# Reviewing an antibody interface on NAD(P)H-dependent oxidoreductase subunit E

This site asks a binder to satisfy several kinds of chemistry at once. Its strands expose backbone groups that need hydrogen-bond partners, hydrophobic side chains lie beside a lysine, and a flanking loop carries an aspartate. The target is NAD(P)H-dependent oxidoreductase subunit E from a Bacillota bacterium, possibly a single domain of it, and the binder is an antibody Fv.

Target sequence: MAILMVSVCAGTSCHLLGNQAIVDVLENMPPSLQKQVKFGYTSCLGDCGEGPCVTIGDKVLKHASPERVLDMIKEELAAKK

Starting design: VH: EVQLVESGGGLVQPGGSLRLSCAASGFTFSSYDMHWVRQAPGKGLEWVGWINPKLGVTDYADSVKGRFTISADTSKNTAYLQMNSLRAEDTAVYYCARFDDPLDYWGQGTLVTVSS VL: DIQMTQSPSSLSASVGDRVTITCRASQDINDRLAWYQQKPGKAPKLLIYSADSLESGVPSRFSGSGSGTDFTLTISSLQPEDFATYYCQQDLRFRDTFGQGTKVEIK

The two are predicted to dock like this:
């Protein structure tokens, strides 16, 4: 089963822009997603003024929200089929 | 055939620096995350850090954060571990490993000894 | 960080014995657990991934089980070549963590 790599920028600017809600959703992923997603944190990827930033596979999502992160995860997992 | 070959280990004094290389072959290097794992003599495995070679995204164990830097050159199919401000407790065999659900291929390791 | 605790730290067994090694995670890691075998002077070798899936080329006497926080590696009939140290590892989070290892010695 292919594993999708997801990392949340833990930089100060991303935290102030609201990355905690994204972290909360990823920490509480449904069991089916936990089988397919490896999740962690990374230092700032660059200008966090477009934050929160999340990497999903080989792509970067800017202005991330919990809903946008979950949607993109599901899209990327479906595309791996 | 997948191969990972570490190099650059040796003897270094405390406070010194050393750069390790992990040369990869037999697979598409940029498609896989690369990890560094170390093992002090007679001790268990300790994760050091990782890199996504395509994006340059990294993270590190707390014990090395701020002192070690992982990088990759996809044109050379090589990952690097730059170790600065070395301490005696960094003495270990250093392995690189490929992540493909989970760490499926490991190099042979290279020994780093930090001693006066 | 997720802590991985192995038990026992070491064991001695005879050829033909059934050997069981356990690994406990400090929080639920679903099935995201791997087992590695390491012989002296060699790199670790992957045995089991996703808690219970056998890596290609690994003898069928090795098996894994568990989900959540409690996991087991079983060697159904210990062979002389199974003298090694075994490590569990969670791979749900990027900061991969290993158990402290279990040394298996042949009597």
């Amino acid at each position: 089963m292919a594993i999708l790599m997801v990392s949340v920028c833990a930089g100060t600017s991303c935290h102030l822009l609201g990355n905690q809600a994204i972290v909360d959703v990823l920490e509480n992923m449904p069991p089916s997603l936990q089988k397919q997603v490896k999740f962690g944190y990374t230092s700032c990827l660059g200008d966090c003024g477009e934050g929160p930033c999340v990497t999903i596979g080989d792509k970067v999502l800017k202005h991330a929200s919990p809903e946008r992160v979950l949607d993109m995860i599901k899209e990327e997992l479906a595309a791996k089929k | 055939e997948v191969q990972l070959v570490e190099s650059g280990g040796g003897l270094v004094q405390p406070g010194g620096s050393l750069r390790l290389s992990c040369a990869a072959s037999g697979f598409t290097f940029s498609s896989y995350d690369m990890h560094w794992v170390r093992q002090a003599p007679g001790k268990g495995l300790e994760w050091v850090g990782w890199i996504n070679p395509k994006l340059g995204v990294t993270d590190y164990a707390d014990s090395v954060k701020g002192r070690f830097t992982i990088s990759a050159d996809t044109s050379k199919n090589t990952a690097y571990l730059q170790m600065n401000s070395l301490r005696a407790e960094d003495t270990a065999v250093y392995y690189c490993a490929r992540f493909d659900d989970p760490l499926d291929y490991w190099g042979q390791g290279t020994l780093v000894t930090v001693s006066s | 960080d997720i802590q991985m605790t192995q038990s026992p730290s070491s064991l001695s067994a005879s050829v033909g014995d059934r050997v069981t090694i356990t690994c406990r995670a400090s929080q639920d890691i679903n099935d995201r657990l791997a087992w590695y075998q390491q012989k002296p002077g060699k790199a670790p070798k992957l045995l089991i991934y996703s808690a219970d899936s056998l890596e290609s080329g690994v003898p069928s006497r090795f098996s894994g089980s568990g989900s959540g926080t409690d996991f087991t590696l079983t060697i159904s009939s210990l062979q002389p070549e199974d003298f090694a140290t075994y490590y569990c590892q969670q791979d749900l989070r990027f900061r991969d963590t290993f158990g402290q290892g279990t040394k298996v010695e042949i009597k």

All structures here are predicted, and each replacement's effect is inferred from the computed interface rather than measured. Numbering runs sequentially along each chain and follows no antibody scheme. Binder residues are marked VH or VL, and unmarked residues belong to the target. Each variant is built on the working design, meaning the best one so far.

## The strand face and its borders

The first variant is VH D33Y, in CDR-H1, where the aspartate rests against target M5. Predicted binding is about the same, and the starting design remains the working design. The tyrosine also lies against M5, while elsewhere VL D91 gains a salt bridge to K38 and VH L55 loses contact with T55. The ring finds no additional partner, which may be why it adds so little.

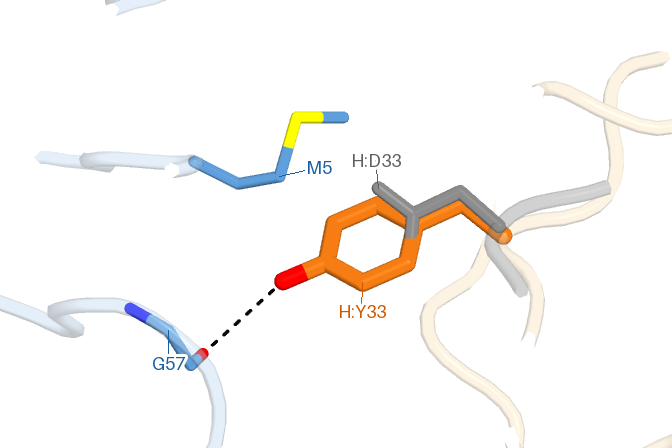
VH D33Y is shown near target M5 and G57, with the old side chain gray, the new one orange and the target's residues blue. Throughout, dashed lines are the polar contacts of just the one model drawn; the text counts only contacts that most of the models share.

VH K54R + VL N30R + VL D96G alters three polar contacts. VH K54 in CDR-H2 pairs with target D58, VL N30 in CDR-L1 hydrogen-bonds to Q34 and the backbone of P31, and VL D96 in CDR-L3 pairs with K38. The variant is predicted to bind much more weakly. It cannot be placed reliably on the target, so it has no new contacts to inspect. Losing the acid beside K38 is a plausible cause, but the three effects cannot be separated.

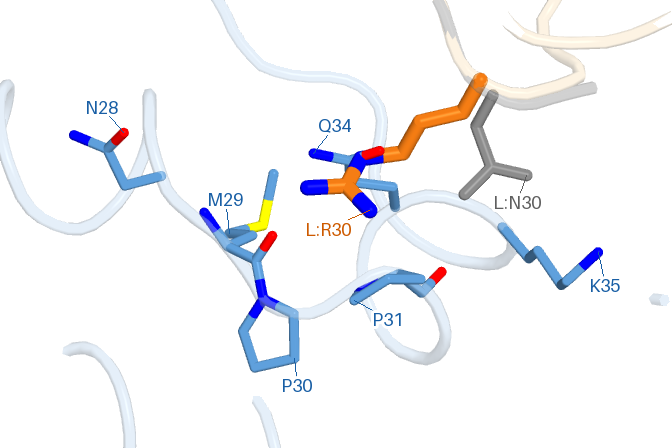
VL N30R is laid onto the working design's pose, beside target N28, M29, P30, P31, Q34 and K35.

VL R93S shortens a CDR-L3 arginine that lies against target F39 and hydrogen-bonds through its own backbone to K38. The predicted effect is strongly negative, again with no dependable binding arrangement. Serine has the same backbone groups, so the loss probably comes from the side chain, whose long stem can cover F39 and may steady the loop.

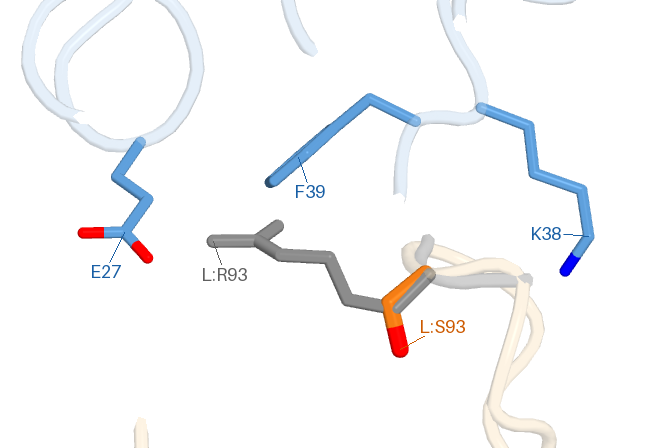
VL R93S is shown with target E27, K38 and F39.

VH F99Y adds a hydroxyl to a CDR-H3 ring that touches target I3, M5 and K38. This variant is predicted to bind more tightly and becomes the working design. Tyrosine keeps all three contacts, and two salt bridges appear elsewhere, from VL D91 to K38 and from VL R93 to E27. The benefit may be indirect, with a more polar ring preserving the packing while suiting the charged surroundings of K38.

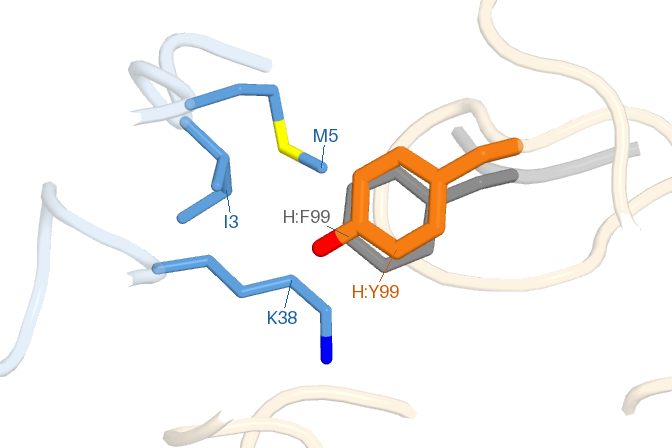
VH F99Y is shown against target I3, M5 and K38.

## CDR-L3 and CDR-H3 at the strands and the N-terminus

VL D96N exchanges the carboxylate that pairs with target K38 for a neutral amide of nearly the same shape. It is expected to hurt badly, and the complex no longer has a well-defined arrangement. Since size hardly changes, the negative charge is the likely requirement. This also makes VL D96G a stronger suspect in the earlier triple replacement.

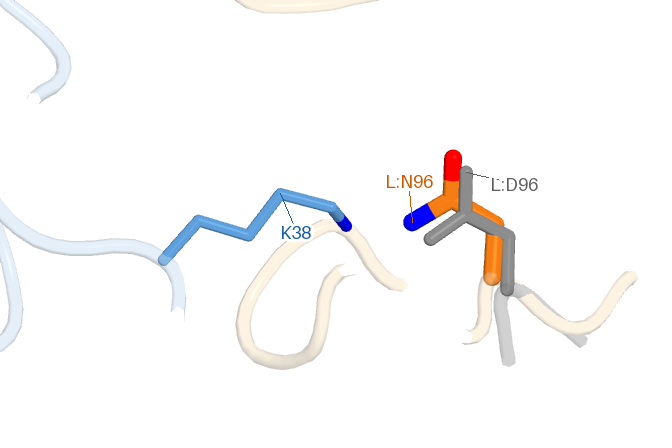
VL D96N is laid onto the working design's pose, next to target K38.

VH D101E lengthens, by one methylene, a CDR-H3 acid that touches target I3. The predicted effect is negative. Glutamate contacts both A2 and I3 and hydrogen-bonds to the I3 backbone, but VH Y99 loses I3, VH D33 loses M5, and VH N52 loses its hydrogen bond to D58. VL R32 also comes close to the like-charged K38. The local gain seems to be outweighed by disturbance across the interface.

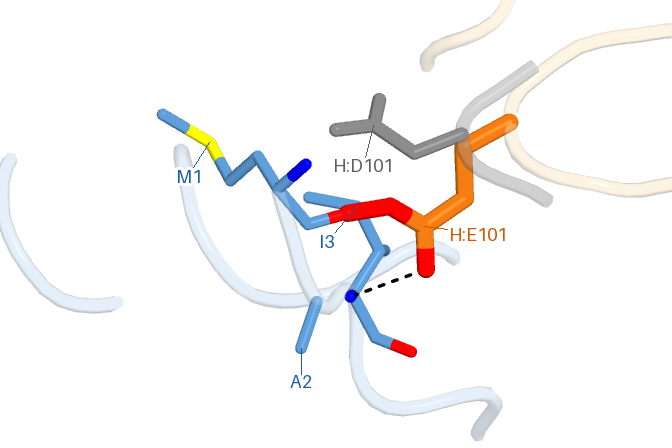
VH D101E is shown with target M1, A2 and I3.

VL Y49M + VL F94W combines a framework position that only grazes target M1 with a central CDR-L3 position. VL F94 contacts M5, S7, K38, F39 and G40, and its backbone pairs with that of F39. The pair is predicted to bind more weakly. Methionine makes no lasting contact, whereas tryptophan adds V6 and a hydrogen bond to the K38 backbone. Meanwhile VH D33 loses M5 and VL N30 loses a hydrogen bond to K35. The larger ring may displace its neighbours, although the framework replacement could also be responsible.

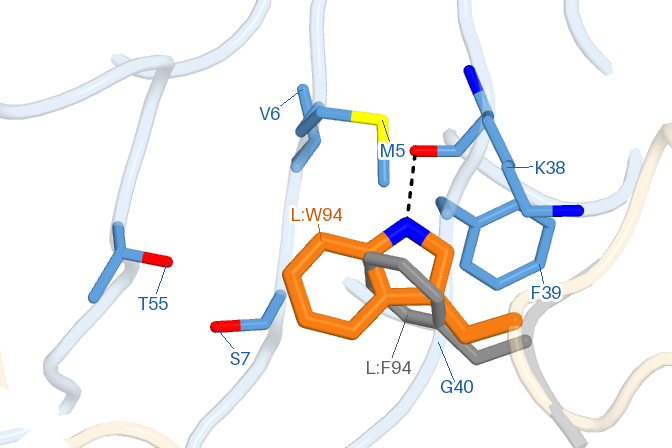
VL F94W is shown among target M5, V6, S7, K38, F39, G40 and T55.

VL D96F puts an aromatic ring in place of the aspartate paired with target K38. This is expected to hurt. The binder adopts a different pose, in which the phenylalanine has no consistent target partner. The penalty is smaller than for asparagine, which the contacts do not explain, but both results fit a need for the salt bridge.

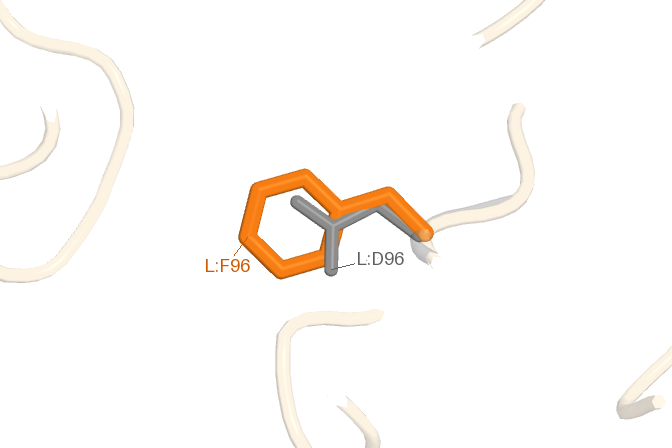
VL D96F is shown with the earlier binder laid onto the variant's pose, and no target residue is near enough to draw.

VL R93S + VL F94Y changes adjacent CDR-L3 residues. In the working design, the arginine pairs with target E27 as well as touching K38 and F39, and the phenylalanine covers M5, S7 and K38 through G40. The predicted effect is strongly negative, and no trustworthy pose emerges. The serine was already very damaging alone in the starting design, so this says little about the tyrosine.

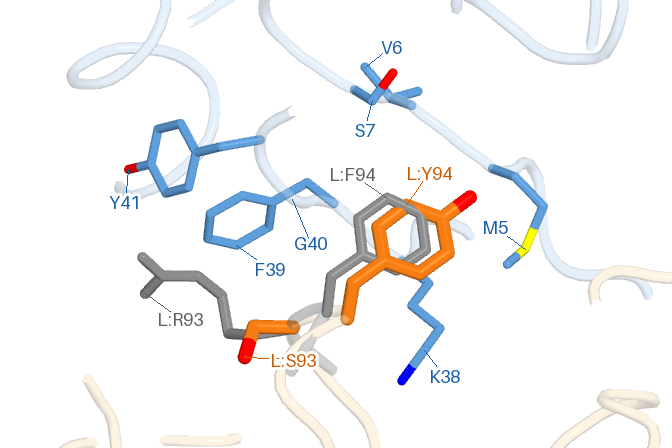
VL R93S + VL F94Y is shown with target M5 through S7 and K38 through Y41.

VH D101E + VL F94I revisits the acid beside target I3 and the ring spanning M5, S7 and K38 through G40. Together they are predicted to bind more tightly, and both enter the working design. Glutamate now touches M1 and I3 and hydrogen-bonds to the M1 backbone. Isoleucine gives up S7 but keeps the other contacts, including the backbone pairing with F39. VL N30 gains packing against K35, while VL R93 loses its bridge to E27, suggesting that this bridge is dispensable.

Because the glutamate hurt on its own, adding the isoleucine is what reverses the outcome. A smaller side chain may let the binder settle where glutamate fits. Whether isoleucine would help alone is untested.

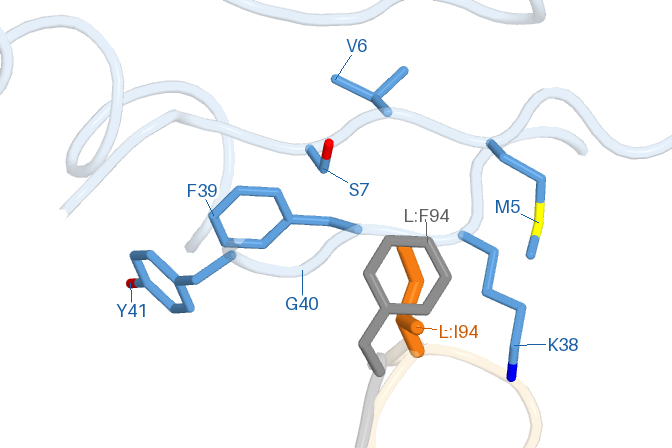
VL F94I is shown with target M5 through S7 and K38 through Y41.

## CDR-H2 and the rim of the site

VH D33L + VH D59Y replaces two acids with more hydrophobic residues, one touching target M5 and the other, in CDR-H2, touching Y41. The variant is predicted to bind far more weakly. The binder moves to another pose, with leucine against P30 and tyrosine against E67, hydrogen-bonded to its backbone. Neither aspartate had a salt bridge to the target, so their contacts do not readily explain so large a loss.

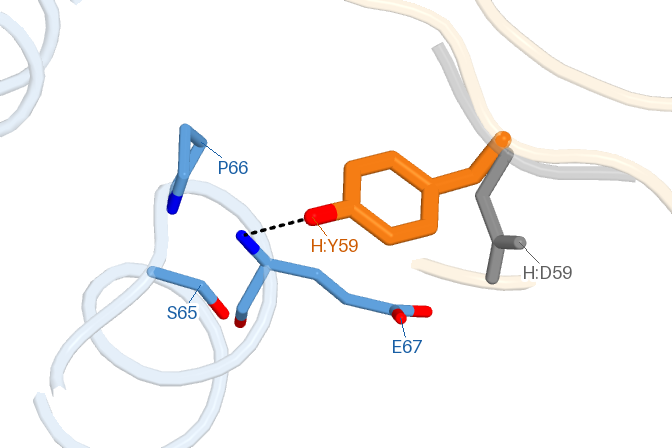
VH D59Y is shown near target S65, P66 and E67, with the earlier binder laid onto the variant's pose.

VH V57P changes a CDR-H2 valine that sits against target T42 and L45. The predicted effect is negative. Proline keeps both contacts, and VH W50 gains one with S7, but VH N52 loses its hydrogen bond to D58 and VL N30 loses packing against Q34. Proline restricts the backbone and lacks an amide hydrogen, so it may distort the loop even while filling the same space.

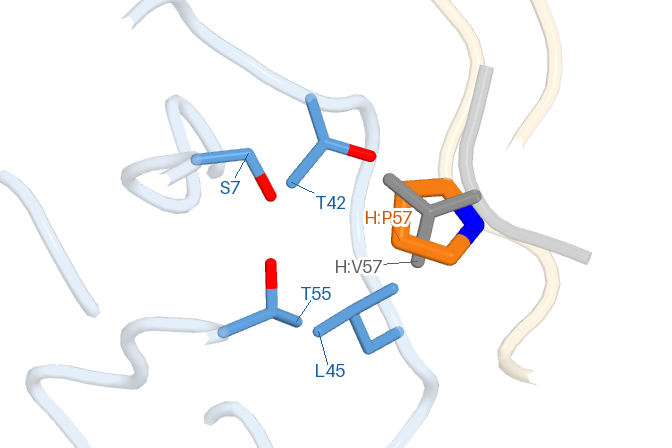
VH V57P is shown with target S7, T42, L45 and T55.

VH N52K + VH G56R + VL N30Y changes both CDR-H2 and CDR-L1. VH N52 hydrogen-bonds to target D58, VH G56 has no regular partner, and VL N30 hydrogen-bonds to Q34, K35 and the P31 backbone. Predicted binding is essentially unchanged, so the working design stays. Lysine forms a salt bridge with D58 and a hydrogen bond to the G57 backbone, arginine finds no partner, and tyrosine trades the hydrogen bonds for packing against P31 and Q34. VH W50 gains M5, but the backbone of VL D91 loses its bond to K38. Gains and losses may cancel.

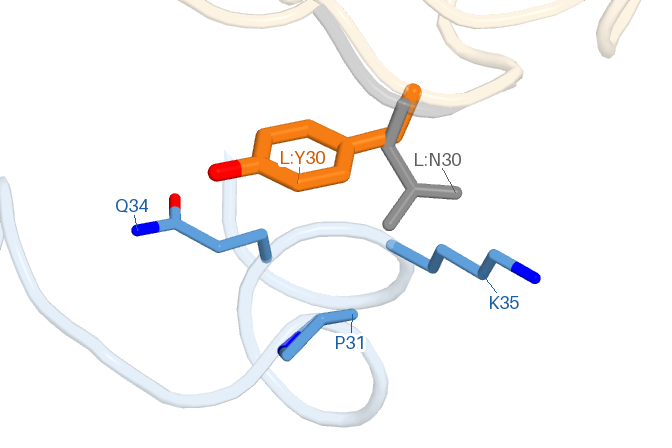
VL N30Y is shown beside target P31, Q34 and K35.

VH N52K + VH P102A + VL N30Y replaces the same two hydrogen-bonding asparagines, along with a CDR-H3 proline that makes no persistent target contact. This combination is expected to help, and all three replacements are carried forward. Lysine again engages G57 and D58, tyrosine lies against P31 and Q34, and VH W50 gains M5. This time VL D91 keeps its backbone bond to K38. Alanine has no steady partner either, so the difference from the previous variant could reflect a more relaxed CDR-H3, the retained VH G56, or both.

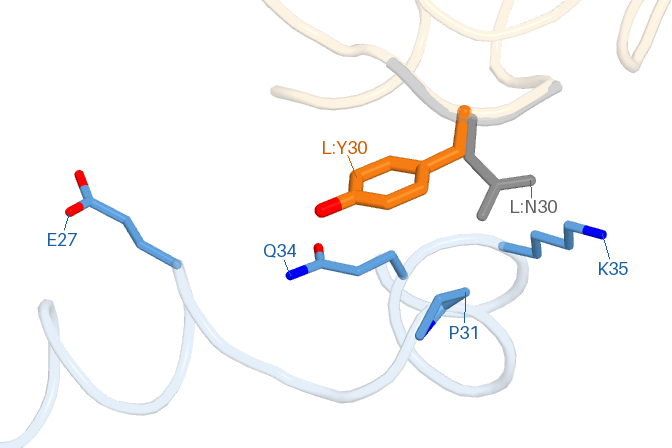
VL N30Y is shown with target E27, P31, Q34 and K35.

## The loops around target K38 and F39

VH Y99I + VL R93N replaces the ring covering target I3, M5 and K38 and the arginine lying against F39. The variant is predicted to bind much more weakly. Isoleucine reaches only K38, and asparagine keeps the backbone bond to K38 but loses F39. Contacts also disappear between VH D59 and Y41 and between VL L92 and Q34, as does the hydrogen bond from VH E101 to M1. Both shorter side chains probably leave the strand face underpacked, though their shares of the loss are unknown.

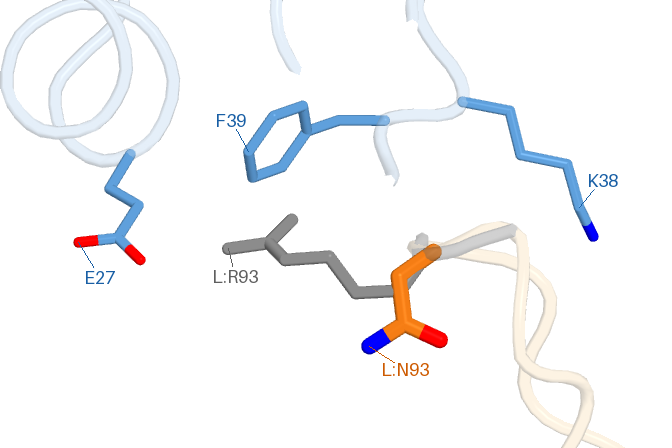
VL R93N is shown with target E27, K38 and F39.

## The whole interface

The best design overall carries VH N52K + VH F99Y + VH D101E + VH P102A + VL N30Y + VL F94I. It is predicted to bind much more tightly than the starting design, with a confidently modelled interface.

Final design: VH: EVQLVESGGGLVQPGGSLRLSCAASGFTFSSYDMHWVRQAPGKGLEWVGWIKPKLGVTDYADSVKGRFTISADTSKNTAYLQMNSLRAEDTAVYYCARYDEALDYWGQGTLVTVSS VL: DIQMTQSPSSLSASVGDRVTITCRASQDIYDRLAWYQQKPGKAPKLLIYSADSLESGVPSRFSGSGSGTDFTLTISSLQPEDFATYYCQQDLRIRDTFGQGTKVEIK

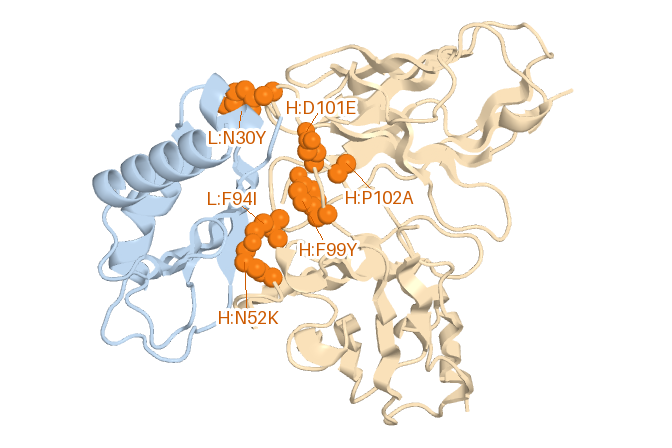
The whole final complex is shown with the target pale blue, the binder pale orange and the side chains that differ from the start as orange spheres.

The predictions favor a binder organized around target K38 and the strand face beside it. K38 takes an acid at VL 96, supported by VL D91, while the backbones of VL L92 and VL I94 pair with F39. Tyrosine is preferred at VH 99 to cover I3, M5 and K38, and the long arginine at VL 93 to cover F39. A compact hydrophobic isoleucine at VL 94 works together with glutamate at VH 101, which reaches the target's N-terminus.

At the rim, the favored design places lysines at VH 52 and VH 54 beside D58, valine at VH 57 against T42 and L45, and tyrosine at VL 30 against P31 and Q34. VH K52 and VL Y30 show a predicted benefit only in combination with VH A102 and VH G56.

The predictions argue against neutralizing VL D96, shortening VL R93, putting proline at VH 57, or making VH D33 and VH D59 hydrophobic together. Extra contacts at one position are a poor guide here, because they can come at the cost of contacts in the other loops.